# A nanobody against the Uup C-terminal domain

Our target is the ABC transporter Uup C-terminal domain-containing protein from Lactobacillaceae.

Target sequence: MNSYEEDQLIDQLGALRDRERRLEENDYMTAYYKGYSADGATLQEIQDQLEALRDEIARLEAVLDGFT

Starting nanobody, numbered sequentially: QVQLVESGGGLVQAGGSLRLSCAASGFTFRILVMAWYRQAPGKQRELVAAIISEDMIVYADFVKGRFTISRGNAKNTVYLQMNSLSVEDTAVYYCATLAKSPGGVLRAYWGQGTQVTVSS

Every structure and binding effect here is a computed prediction, not a laboratory measurement.

## CDR2, CDR3 and the target's two ends

We begin with V58→L/L98→Y/A108→S, and predicted affinity improves. The starting nanobody has no reliable placement, but this mutant settles onto the target. In CDR3, Y98 rests against target A58, A62 and F67, while S108 hydrogen-bonds to the backbone of target F67 and T68. In CDR2, L58 grazes target M1, E5, L9 and V63. We cannot divide the credit here, and all three substitutions pass into the current lead.

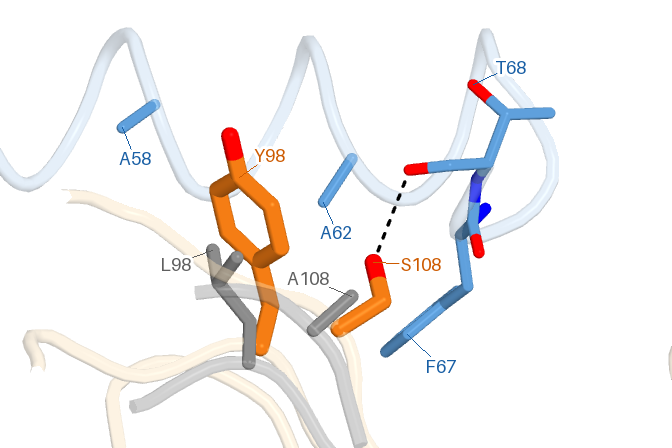
L98→Y/A108→S, with old side chains gray, new ones orange, and target A58, A62, F67 and T68 blue. In every panel, a dashed line is a polar contact in that particular model; the text counts only contacts that most of the models share.

In the R30→D/L58→I mutant, the binder's modelled hold is weaker. R30, in CDR1, forms salt bridges with target E51 and D55, so aspartate plausibly turns attraction into repulsion. But the mutant cannot be placed reliably, and I58 may contribute.

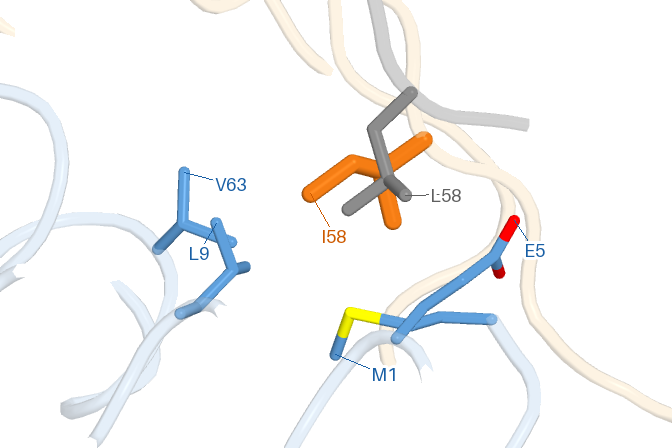
L58→I beside target M1, E5, L9 and V63.

The Y59→N substitution leaves predicted affinity about the same. Either residue at this CDR2 position only brushes target E5, which suggests the ring adds little. We keep the current lead.

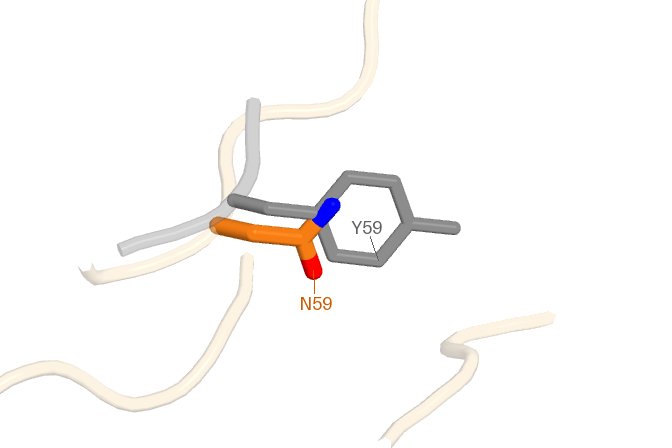
Y59→N, with no target residue near enough to draw.

## Around target R59 and F67

Against the target, the L32→E/I52→V form is predicted to perform on a par with the current lead. In CDR1, residue 32 stays against target R59 but leaves D55. In CDR2, residue 52 keeps target V63 and trades R59 for L60. Both lose their backbone hydrogen bonds to R59, and binder R30 loses its salt bridges. New contacts may compensate, including binder M56 against target L9 and a hydrogen bond from binder Y59's backbone to target E5. Neither substitution is kept.

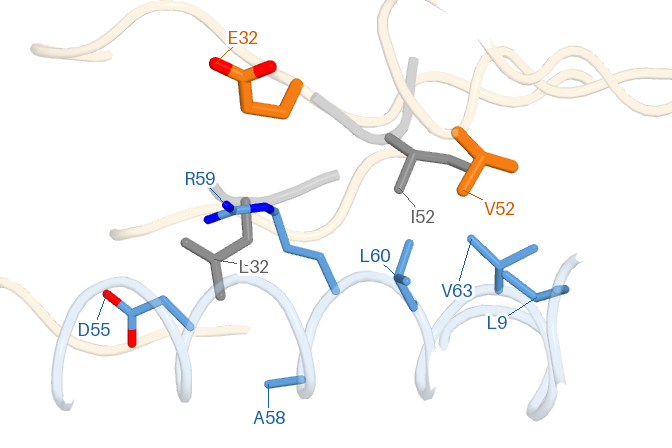
I52→V/L32→E among target L9, D55, A58, R59, L60 and V63.

Predicted affinity after R30→Q/V33→L/S108→L is sharply reduced, and no dependable binding mode remains. Glutamine lacks the charge for R30's salt bridges, and leucine lacks S108's hydroxyl. V33, in CDR1, sits against target R59 and F67, where a larger residue may not fit.

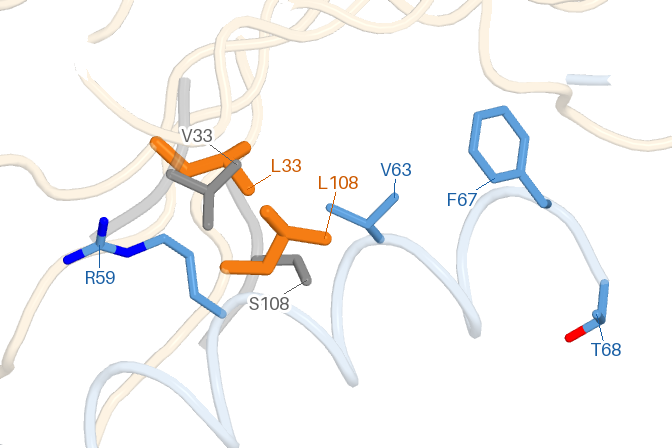
V33→L/S108→L near target R59, V63, F67 and T68.

In the M56→I/I57→T/Y98→L mutant, the computed hold is far weaker and the placement uncertain. In the current lead's CDR2, M56 skims target L9, Q12 and L60, while I57 makes no lasting contact. Y98 has the firmest contacts of the three, but that alone cannot tell us which substitution matters.

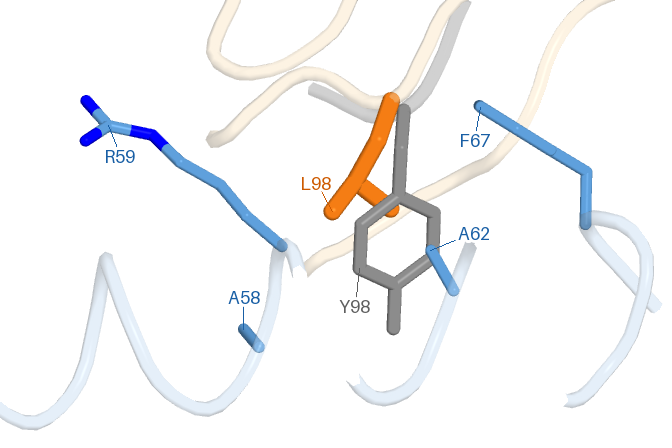
Y98→L beside target A58, R59, A62 and F67.

The R30→W/V33→Y/I52→D combination severely compromises predicted affinity, leaving no convincing complex. I52 normally lies against target R59 and V63, and partly burying a carboxylate there could be costly. Meanwhile, tryptophan cannot replace R30's salt bridges, and Y33 may crowd target F67.

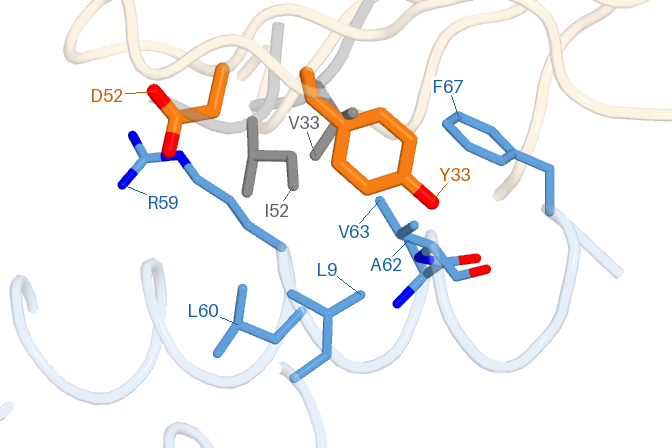
V33→Y/I52→D laid onto the earlier design's pose, near target R59, V63 and F67.

Against the target, the L32→I/Y98→L form is expected to perform worse than the current lead. L32 touches target D55 and R59, and branching nearer the backbone might disturb its hydrogen bond to R59. Position 98 also loses its ring, and without a trustworthy structure the cause stays open.

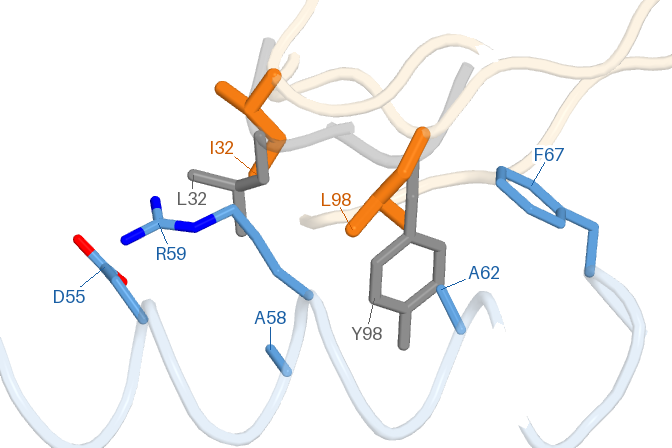
Y98→L/L32→I with target D55, A58, R59, A62 and F67.

Modelled affinity after L32→W/I52→V/M56→L is reduced, and the binder finds no settled position. We have seen V52 tolerated in other company, so suspicion leans toward the bulky tryptophan beside target R59 or the branched leucine at 56.

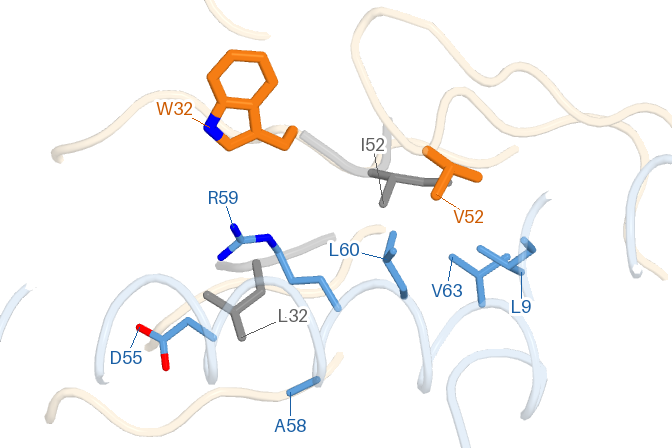
I52→V/L32→W among target L9, D55, A58, R59, L60 and V63.

## The acidic patch and its neighbours

In the L58→I/K100→D/L106→W mutant, the predicted hold is weaker, with no clear binding mode. In CDR3, K100 forms a salt bridge with target D55, and L106 leans on target A58. Reversing the charge beside D55 is a plausible culprit, although the other two substitutions could also matter.

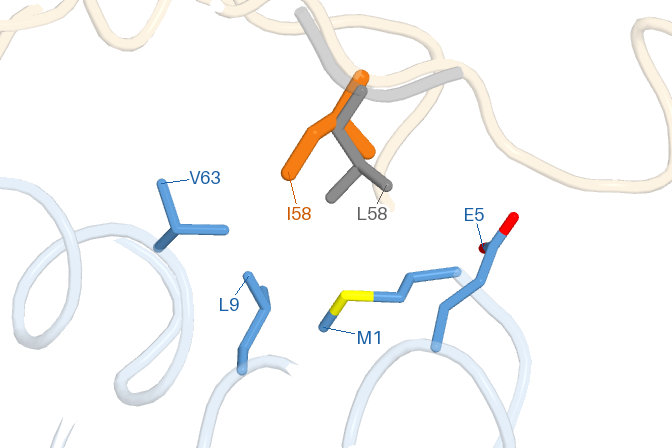
L58→I near target M1, E5, L9 and V63.

The R30→W/L32→K pair compromises computed affinity and leaves the placement in doubt. It removes the positive charge facing target E51 and D55 and adds one beside target R59, which may repel it. Where a charge sits seems to matter.

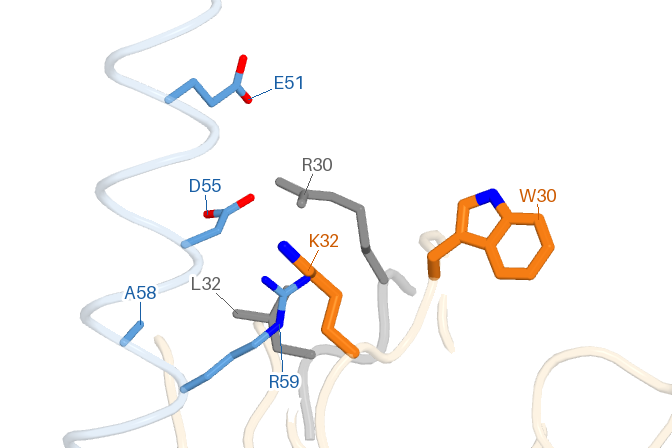
L32→K/R30→W laid onto the earlier design's pose, with target E51, D55, A58 and R59.

Against the target, the V33→Y/A35→Y form is predicted to perform far worse than the current lead. Both small CDR1 residues nestle against target F67. Two tyrosines probably fill the space that ring needs, and no reliable complex emerges.

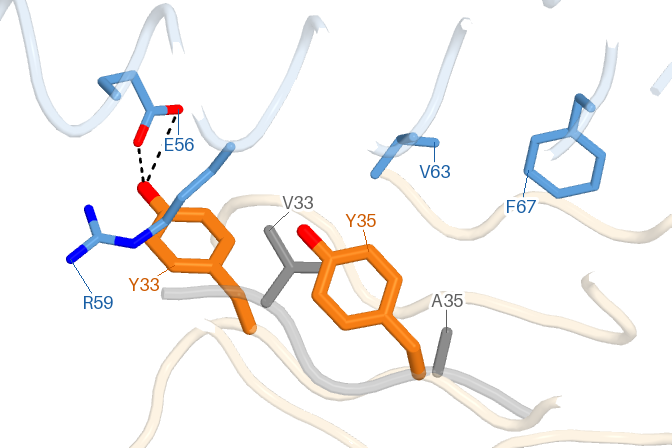
V33→Y/A35→Y near target E56, R59, V63 and F67.

Expected affinity after R30→K/S53→M/T97→S falls steeply, and the binder's position becomes uncertain. Yet lysine keeps the charge, S53 in CDR2 only grazes target R59, and T97 in CDR3 only grazes target F67. Lysine's different reach or methionine's bulk could matter, but the contacts do not explain so large a loss.

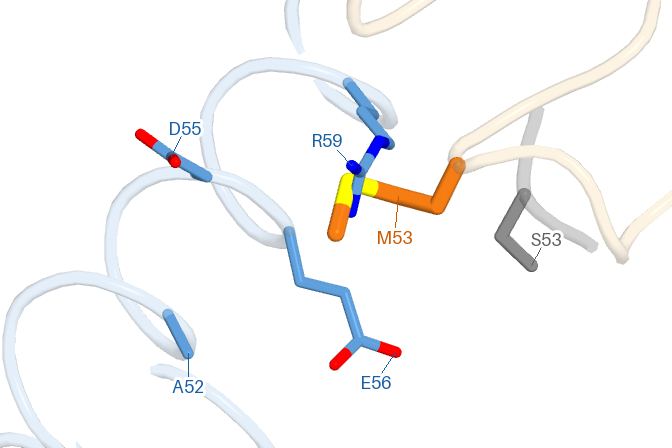
S53→M laid onto the earlier design's pose, beside target A52, D55, E56 and R59.

## The helix around target A58 and L60

The Y98→L substitution, on its own, boosts predicted affinity and gives us a new current lead. Leucine gives up target F67 but still covers A58 and A62, whose small methyl groups may suit an aliphatic partner. Binder K100 takes over the salt bridge to target E51 from R30, which now lies near the like-charged target R59. Binder S108 loses its hydrogen bond to target F67.

Looking back, the first mutant's gain probably comes from its other substitutions, as do the losses in the two earlier mutants containing Y98→L.

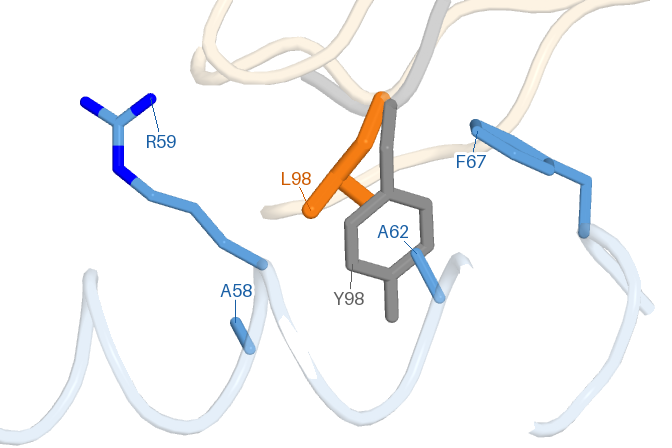
Y98→L against target A58, R59, A62 and F67.

In the M56→I mutant, the binder's modelled hold is far weaker, and it cannot be docked with confidence. Methionine's faint contacts with target L9, Q12 and L60 hardly account for this. Perhaps its flexible, unbranched chain fits where isoleucine cannot, or helps CDR2 keep its shape. M56 stays.

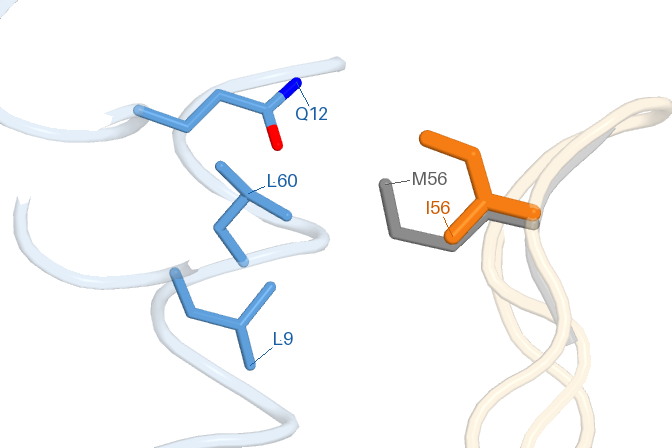
M56→I beside target L9, Q12 and L60.

The L58→V/L106→Y pair greatly boosts predicted affinity, and we keep both. Where L106 only brushes target A58 in the current lead, Y106 lies against D55 and A58. It also hydrogen-bonds to target D55 and to the backbone of R54 and D55. The smaller V58 grazes only target M1, while binder Y59 gains a backbone-to-backbone hydrogen bond with M1, and framework D61 loses its hydrogen bond to target N2. Tyrosine's ring and hydroxyl offer the likelier explanation, but no mutant separates the two substitutions.

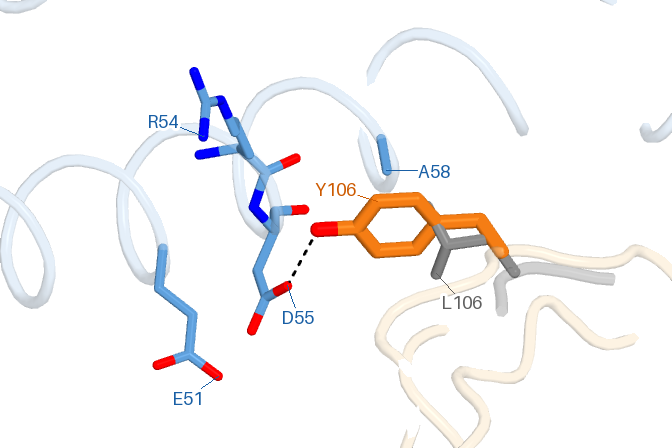
L106→Y with target E51, R54, D55 and A58.

## The whole interface

That mutant is our best overall, predicted to bind far better than the start. Positions 58 and 98 have returned to their original residues, leaving only L106→Y/A108→S.

Final sequence: QVQLVESGGGLVQAGGSLRLSCAASGFTFRILVMAWYRQAPGKQRELVAAIISEDMIVYADFVKGRFTISRGNAKNTVYLQMNSLSVEDTAVYYCATLAKSPGGVYRSYWGQGTQVTVSS

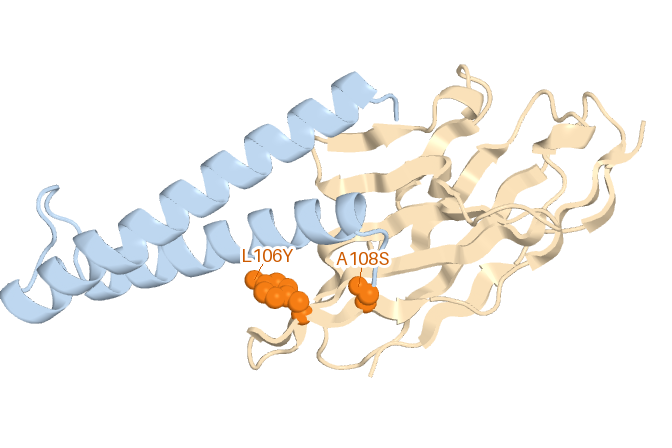
The final complex, with the target pale blue, the binder pale orange, and side chains differing from the start as orange spheres.

So what does this target want? The predictions favor positive side chains, binder R30 and K100, facing the acidic patch at target E51 and D55, with Y106 supplying both packing and hydrogen bonds. They prefer leucine to tyrosine at binder position 98, over target A58 and A62. Binder L32 and I52 hold target R59 through packing and backbone hydrogen bonds, though glutamate and valine together are tolerated there. Around target F67, the favored arrangement combines the binder's small V33, A35, A96 and S108 with its framework aromatics Y37 and W110.

The predictions argue against acidic residues at binder positions 30 and 100 and bulky ones at 33 and 35, although that evidence comes from combined substitutions. The most direct warning is against isoleucine at binder position 56, where methionine is favored despite its light contact with the target.